Shaping a minibinder against an IclR-type helix-turn-helix protein

The surface covered by the binder was made up of helices, their neighbouring loops and a small piece of strand, with hydrophobic side chains lying among polar and charged ones. It belonged to an HTH iclR-type domain-containing protein from Porphyrobacter sp. CACIAM 03H1, and the sequence used may represent just one domain of that protein.

Target sequence: MINDLHRAAQSSGSYAAVNDSSYADDACLEAAKMLQAQRQKRFSYFSNRAMFTDLCWDILLCLFIGDAEARSASLGELSGAANCSPSTALRWLNVLVEEGIVRIVNHSEHVPEIGVALSAQGHSTMRRYLIDVATDSAPAMQP

The starting design was a helical minibinder of 91 residues: SEEEALRELKQNARIMARAVPDEEDRRRFARALAEAEKAESPEEFLRALRRAIRSGSESLQEWVIRYLDYNLEQDPGAEAVRAIYEAVRRG

Computed backbone of the complex, before any changes:
């Protein structure tokens, strides 16, 4: 019935899973804190709040990964990675270009093949942010 | 609002201008667009933008249509793109 989840949560059988469940609950809490901190750190590196849409961040991550793999991204690839239309991707790319974070690099007559990359400023800012995030996220696994 | 509509039109025109494939067309269009951006209303801007595009090369004008067509096919609800497309095609 609709209340079966509430009834299961109150059962004494949950004590048998408490040790495993308590460890998993702590891990979920720490993961949530880590994700929240990562999102908040963006304010330390990027001043324009309009850049904090999920699409802008998907684009920025895609461009950083592409740069590290020695390739520029096409407009078609970015819209696919951001799961949006090319015109939606262009709308957010315009914000990033006006902020000096992104630039058009491969001027193609075929619109889906128009190339986009991080500017030098954009790459440096993303790198500093990602180092900060990586440093905060990985201390516990050192021997 | 009319102020928001003008801002979106200018933003869409700027990204389009940066994407123009031919370097000389791109430079000339960027200069003409800067003059069009002095407009203070959406209709004034669209008229100035149409003139800027039409003063460009035949290859620029053909490319602008392909650019706008592609974006509207992928996002029919892009109002600023549609407004630019309609303005360019009127003449």
């Amino acid at each position: 019935m609709i209340n079966d989840l509430h009834r299961a949560a109150q059962s004494s059988g949950s004590y048998a899973a408490v040790n495993d469940s308590s460890y998993a609950d702590d891990a979920c809490l720490e993961a949530a804190k880590m994700l929240q901190a990562q999102r908040q750190k963006r304010f330390s590196y990027f001043s324009n709040r309009a850049m904090f849409t999920d699409l802008c961040w998907d684009i920025l991550l895609c461009l950083f990964i592409g740069d590290a793999e020695a390739r520029s991204a096409s407009l078609g690839e970015l819209s696919g990675a951001a799961n949006c239309s090319p015109s939606t991707a262009l709308r957010w790319l315009n914000v990033l270009v006006e902020e000096g974070i992104v630039r058009i690099v491969n001027h193609s007559e075929h619109v889906p093949e128009i190339g986009v990359a991080l500017s030098a400023q954009g790459h440096s800012t993303m790198r500093r942010y990602l180092i900060d995030v990586a440093t905060d996220s990985a201390p516990a696994m050192q021997p | 609002s009319e102020e928001e509509a003008l801002r979106e039109l200018k933003q869409n025109a700027r990204i389009m201008a940066r994407a123009v494939p031919d370097e000389e067309d791109r430079r000339r269009f960027a200069r003409a667009l800067a003059e069009a951006e002095k407009a203070e209303s959406p209709e004034e801007f669209l008229r100035a933008l149409r003139r800027a595009i039409r003063s460009g090369s035949e290859s620029l004008q053909e490319w602008v249509i392909r650019y706008l067509d592609y974006n509207l096919e992928q996002d029919p609800g892009a109002e600023a793109v549609r407004a630019i497309y309609e303005a360019v095609r009127r003449g």

Nothing was measured in a laboratory: every structure was predicted, and every effect was judged from how a model rated the interface. Each mutant carried a single swap, made in the best design so far, called the baseline. The first baseline was the starting design, which the model could not place on the target with confidence.

1. A19S, in the binder's first helix, ranked lower than the starting design. Serine adds a hydroxyl to alanine and is less inclined to form a helix. Neither design had a reliable position on the target, however, so no contact could explain the difference. Alanine stayed.

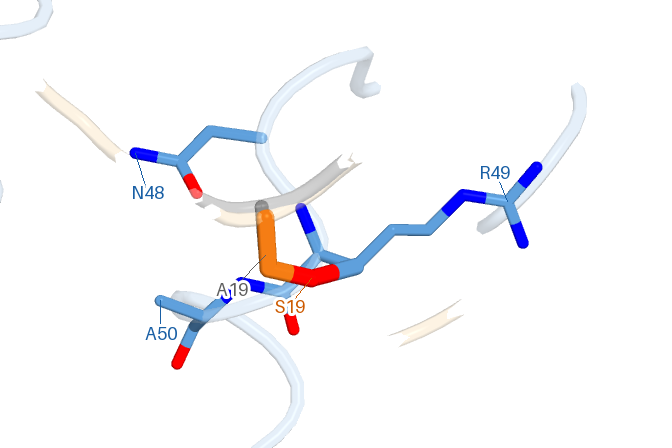
A19S is shown near target N48, R49 and A50, with the old binder laid onto the new pose, the old side chain in gray, the new one in orange and target residues in blue. In every panel, a dashed line is a polar contact in that particular model; some don't hold up in repeat predictions, and the text doesn't count them.

2. Y70Q, in the binder's fourth helix, reduced predicted binding. The swap exchanged a broad aromatic ring for a flexible polar amide. With the placement uncertain both before and after, the loss could not be traced to any part of the target, and the swap was dropped.

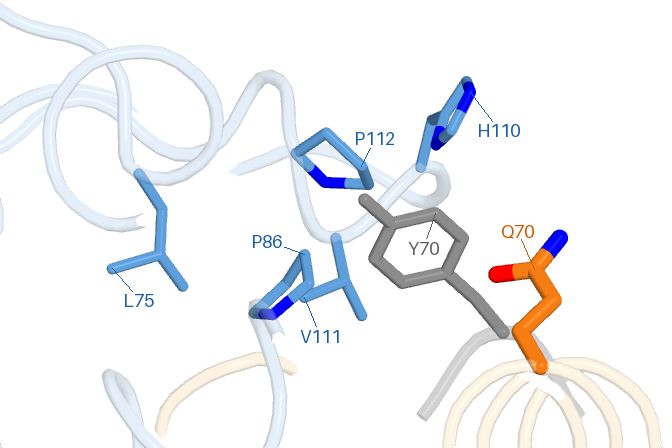
The binder's Y70Q swap is shown with target L75, P86, H110, V111 and P112.

3. With R26H, in the binder's second helix, predicted binding was weaker. A long, positively charged side chain became a shorter, mostly neutral ring. The model again settled on no trustworthy arrangement, leaving it open whether reach, charge or something else mattered. The starting design remained the baseline.

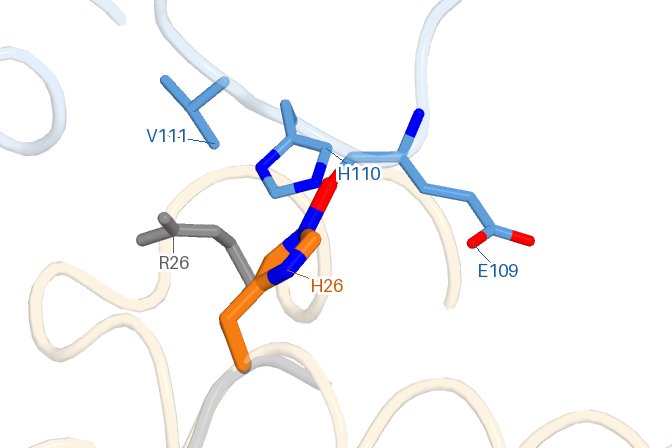
R26H is shown beside target E109, H110 and V111, with the old binder laid onto the new pose.

4. A19G returned to the binder's first helix and ranked lower, so it was discarded. There were no dependable contacts to compare. Glycine and serine both favor helices less than alanine does, so a less stable helix would fit both mutants at this position, though that was only an inference from general chemistry.

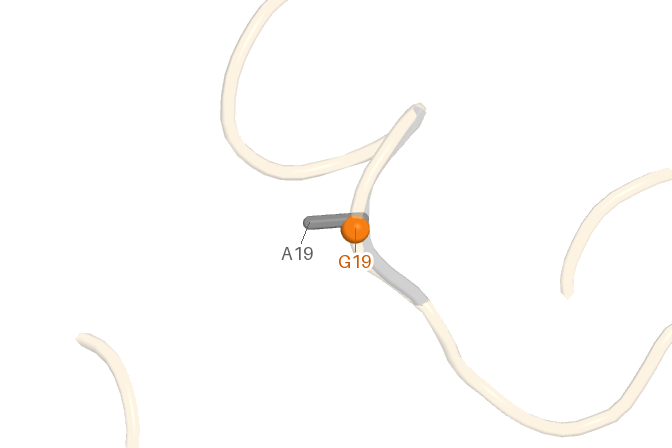
A19G is shown with the old binder laid onto the new pose and no target residue close enough to draw.

5. R18K, in the binder's first helix, improved predicted binding. The arginine design had lacked a dependable placement, but the mutant had one, with K18 resting against target V97 and making a backbone hydrogen bond to target H107. Both side chains are positively charged, so the gain probably came from shape: lysine's slim chain and small tip may have fitted where arginine's broad guanidinium group did not. The mutant became the baseline.

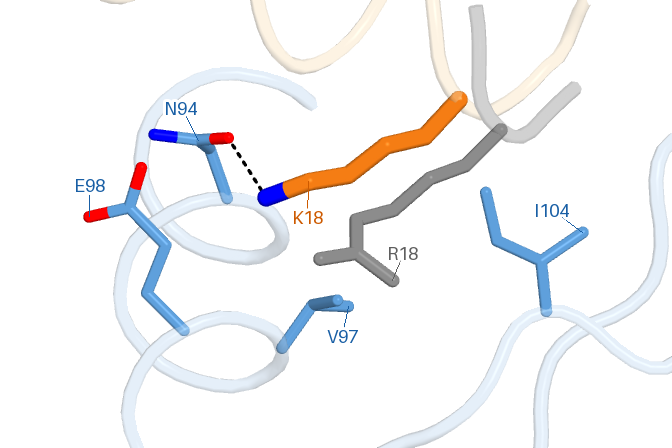
The binder's R18K swap is shown with target N94, V97, E98 and I104.

6. I15A, about a turn earlier in the same helix, made predicted binding much weaker. The binder's I15 had lain against target N94, and with alanine there the model could no longer dock the binder confidently. Cutting a branched hydrophobic side chain down to a methyl group probably left a gap between the binder and target helices. Isoleucine was retained.

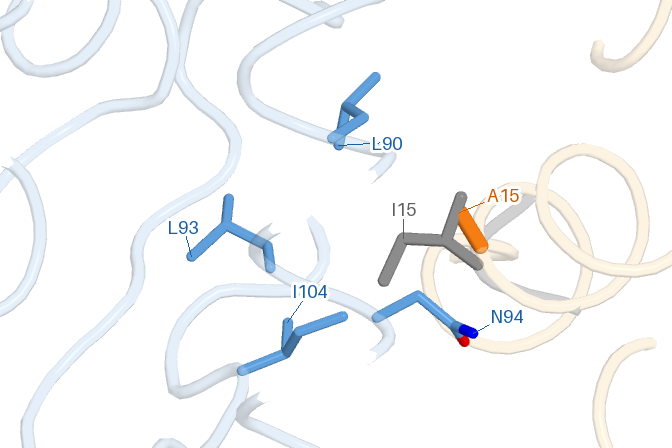
I15A is shown near target L90, L93, N94 and I104, with the mutant laid onto the earlier design's pose.

7. P21V, in the loop after the binder's first helix, ranked far lower. The proline had nestled against the target loop residues H107, S108 and E109, whereas the mutant had no reliable placement. Valine is similar in size and also nonpolar, but it lacks the ring that restrains proline's backbone. This suggested that the binder loop needed a particular shape to meet the target loop. The swap was not kept.

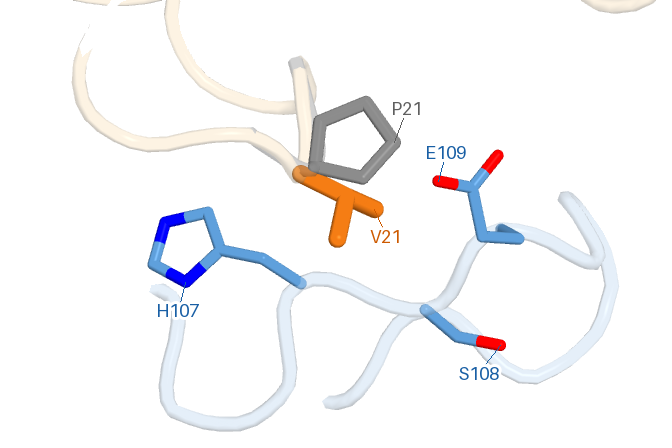
P21V is shown beside target H107, S108 and E109, with the mutant laid onto the earlier design's pose.

8. Y70Q, now made in the fourth helix of the baseline carrying K18, sharply reduced predicted binding. This time the old contacts could be read: the tyrosine had sat against target P86, V111 and P112. With glutamine, the binder's position became uncertain. Prolines and valine offer nonpolar surfaces that suit an aromatic ring, and a narrower, polar side chain probably could not cover them. Tyrosine, preferred in both backgrounds, stayed.

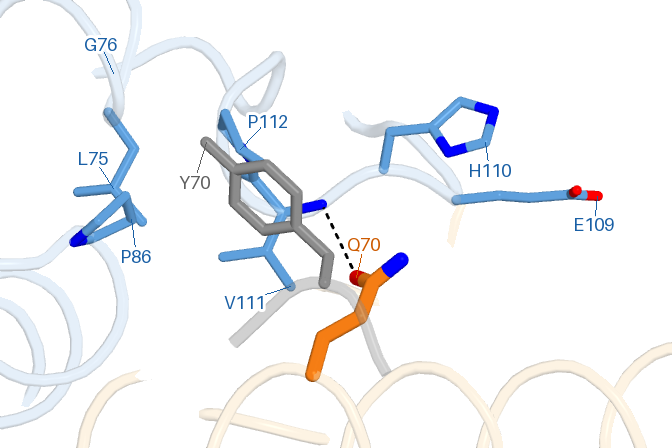
The binder's Y70Q swap is shown among target L75, G76, P86, E109, H110, V111 and P112.

9. V81A, in the binder's fifth helix, made predicted binding much stronger. The valine had only grazed target S87, and the alanine made no consistent contact with the target, so the contacts did not explain a gain this large. Alanine may have stabilized the helix or let neighbouring parts of the binder settle better. The swap joined R18K in the baseline.

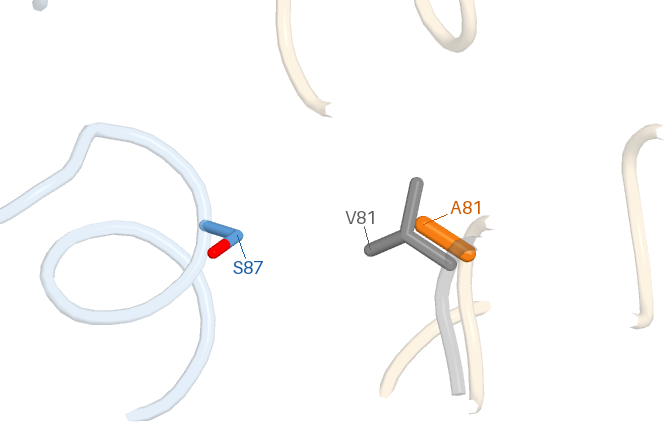
The binder's V81A swap is shown with target S87.

10. Q11H, in the binder's first helix, ranked far below the baseline. The glutamine had made only glancing contact with target R91 and N94, yet with histidine the model lost confidence in the binder's placement. A rigid ring may have fitted poorly in a space that accepted a flexible amide. Light contact was evidently no guarantee that a position was free to change, and Q11 was kept.

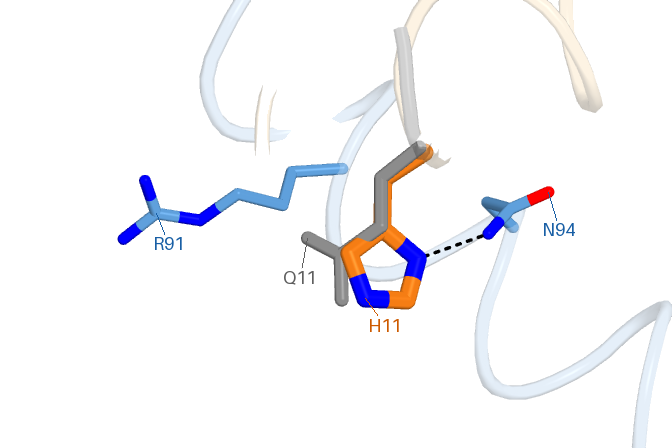
The binder's Q11H swap is shown with target R91 and N94.

11. With N71I, in the binder's fourth helix, predicted binding improved. The asparagine had touched target S87 and hydrogen-bonded to its backbone. Isoleucine gave up that bond but stayed against S87 and also reached target P86 and L90. Covering these nonpolar side chains apparently outweighed the lost bond, which is plausible because an exposed hydrogen bond competes with water and often adds little. N71I was carried forward with R18K and V81A.

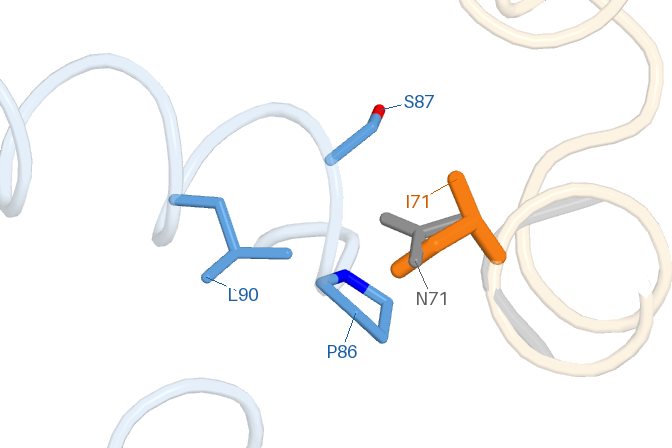
The binder's N71I swap is shown with target P86, S87 and L90.

12. Y67L, a turn earlier in the fourth helix, weakened predicted binding. The tyrosine had spanned target L90 and V111, while leucine reached only V111. The binder's I71 also lost its contact with target P86. Being hydrophobic did not seem to be enough here, and the ring's length and breadth may have both bridged the patch and helped to seat the helix. The baseline kept Y67.

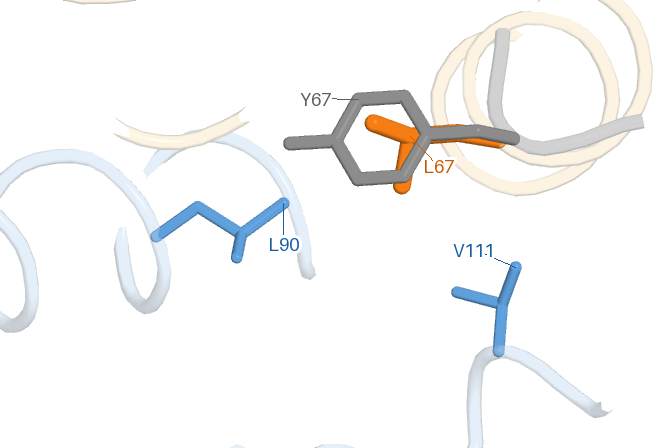
The binder's Y67L swap is shown with target L90 and V111.

13. E8D, in the binder's first helix, left predicted binding essentially unchanged. The glutamate had formed a salt bridge with target R91, and aspartate, with the same charge but one carbon fewer, made no lasting contact with the target. The bridge therefore seemed to contribute little, as is common for charge pairs exposed to water. With nothing gained, E8 stayed.

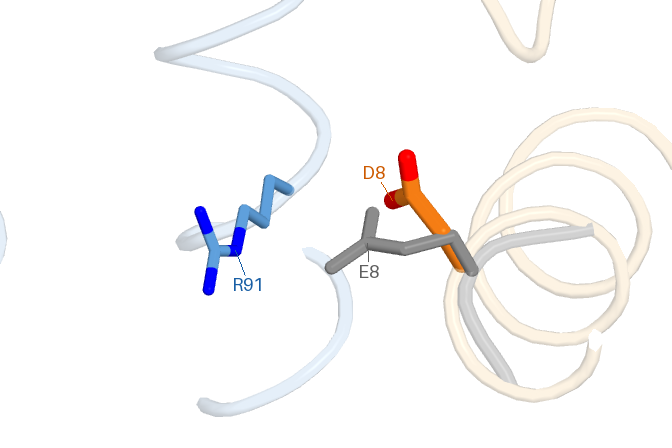
The binder's E8D swap is shown with target R91.

14. Q11T, in the binder's first helix, greatly reduced predicted binding. Where glutamine had brushed target R91 and N94, threonine sat more firmly against R91, but contacts disappeared elsewhere. Binder R14 lost its salt bridge with target E98, binder P21 parted from target S108, and binder I71 from target P86. The short, branched side chain may have shifted the whole binder. Taken with Q11H, this suggested that glutamine's length and flexibility suited the site, and it was retained.

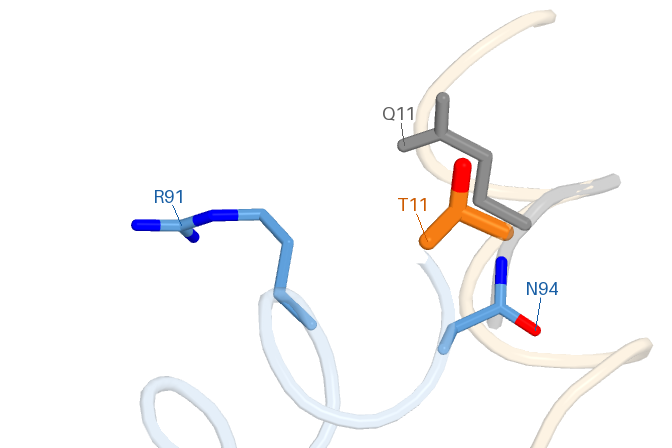
The binder's Q11T swap is shown with target R91 and N94.

15. W63N, in the binder's fourth helix, ranked much lower. The tryptophan had leaned on target E109, which asparagine scarcely reached. New contacts appeared: binder A19 made backbone-to-backbone hydrogen bonds with target S108 and E109, and binder R66 pressed against E109. Meanwhile, binder P21 lost target E109, and binder I71 lost target P86 and S87. Removing the large ring seemed to have rearranged the interface around the target loop, with the added hydrogen bonds failing to compensate. The swap was rejected.

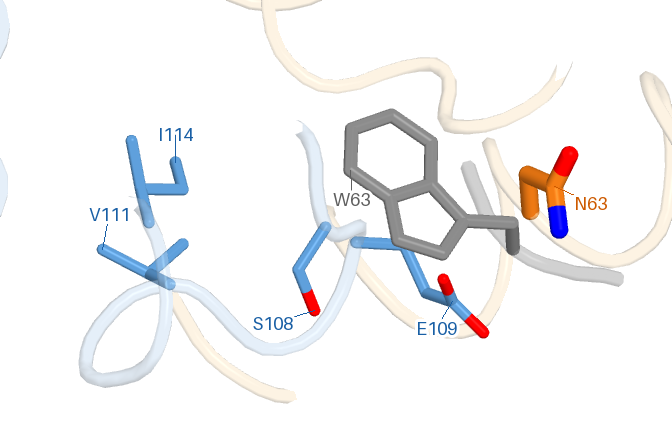
The binder's W63N swap is shown with target S108, E109, V111 and I114.

16. V88I, in the binder's fifth helix, ranked about level with the baseline. Neither valine nor the slightly larger isoleucine made steady contact with the target, consistent with a conservative swap away from the interface. The baseline stood.

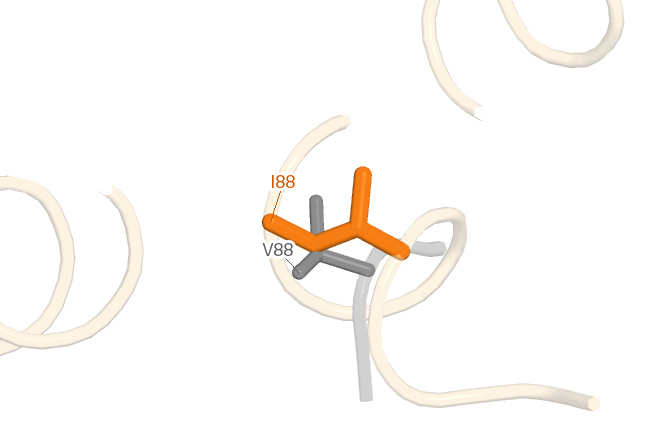
The binder's V88I swap is shown with no target residue close enough to draw.

The best design overall was mutant 11, which combined R18K, V81A and N71I. It ranked far higher than the starting design, and its interface was predicted with confidence.

Final sequence: SEEEALRELKQNARIMAKAVPDEEDRRRFARALAEAEKAESPEEFLRALRRAIRSGSESLQEWVIRYLDYILEQDPGAEAARAIYEAVRRG

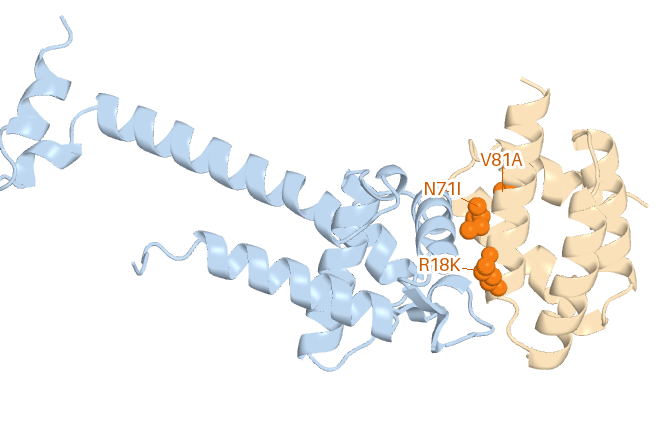
The whole final complex is shown with the target in pale blue, the binder in pale orange and the side chains changed by R18K, N71I and V81A as orange spheres.

Against this target, the predictions favored large aromatic and hydrophobic side chains along the binder's fourth helix, covering the nonpolar patch of target P86, L90, V111 and P112. Tyrosines suited binder positions 67 and 70, and isoleucine did better than asparagine at 71. Beside that patch, the target loop around S108 and E109 was best met by the binder's bulky W63 and rigid P21.

On the binder's first helix, the predictions favored a flexible glutamine at 11, a substantial hydrophobic side chain at 15 against target L90 and N94, and lysine at 18. In the final model, K18 lay against target V97, hydrogen-bonded to target N94 and formed a salt bridge with target E98, while keeping its backbone hydrogen bond to target H107. Alanine was preferred to valine at binder position 81, despite making no steady contact.

Other polar contacts completed the modelled interface, including salt bridges from binder R14 to target E98 and from binder R66 to target E109, and hydrogen bonds from binder D75 to target S85 and S87. Those binder residues were never swapped, so their worth remained unknown, and the bridge from binder E8 to target R91 had appeared dispensable.

The predictions argued against shrinking the binder's aromatic residues at 63, 67 and 70, trimming I15, replacing P21, or putting a ring or a short branched side chain at 11. On less certain structural ground, they also disfavored serine or glycine at 19 and histidine at 26. Overall, they favored keeping close, broad packing across the target's helix and loops, even at the cost of a hydrogen bond.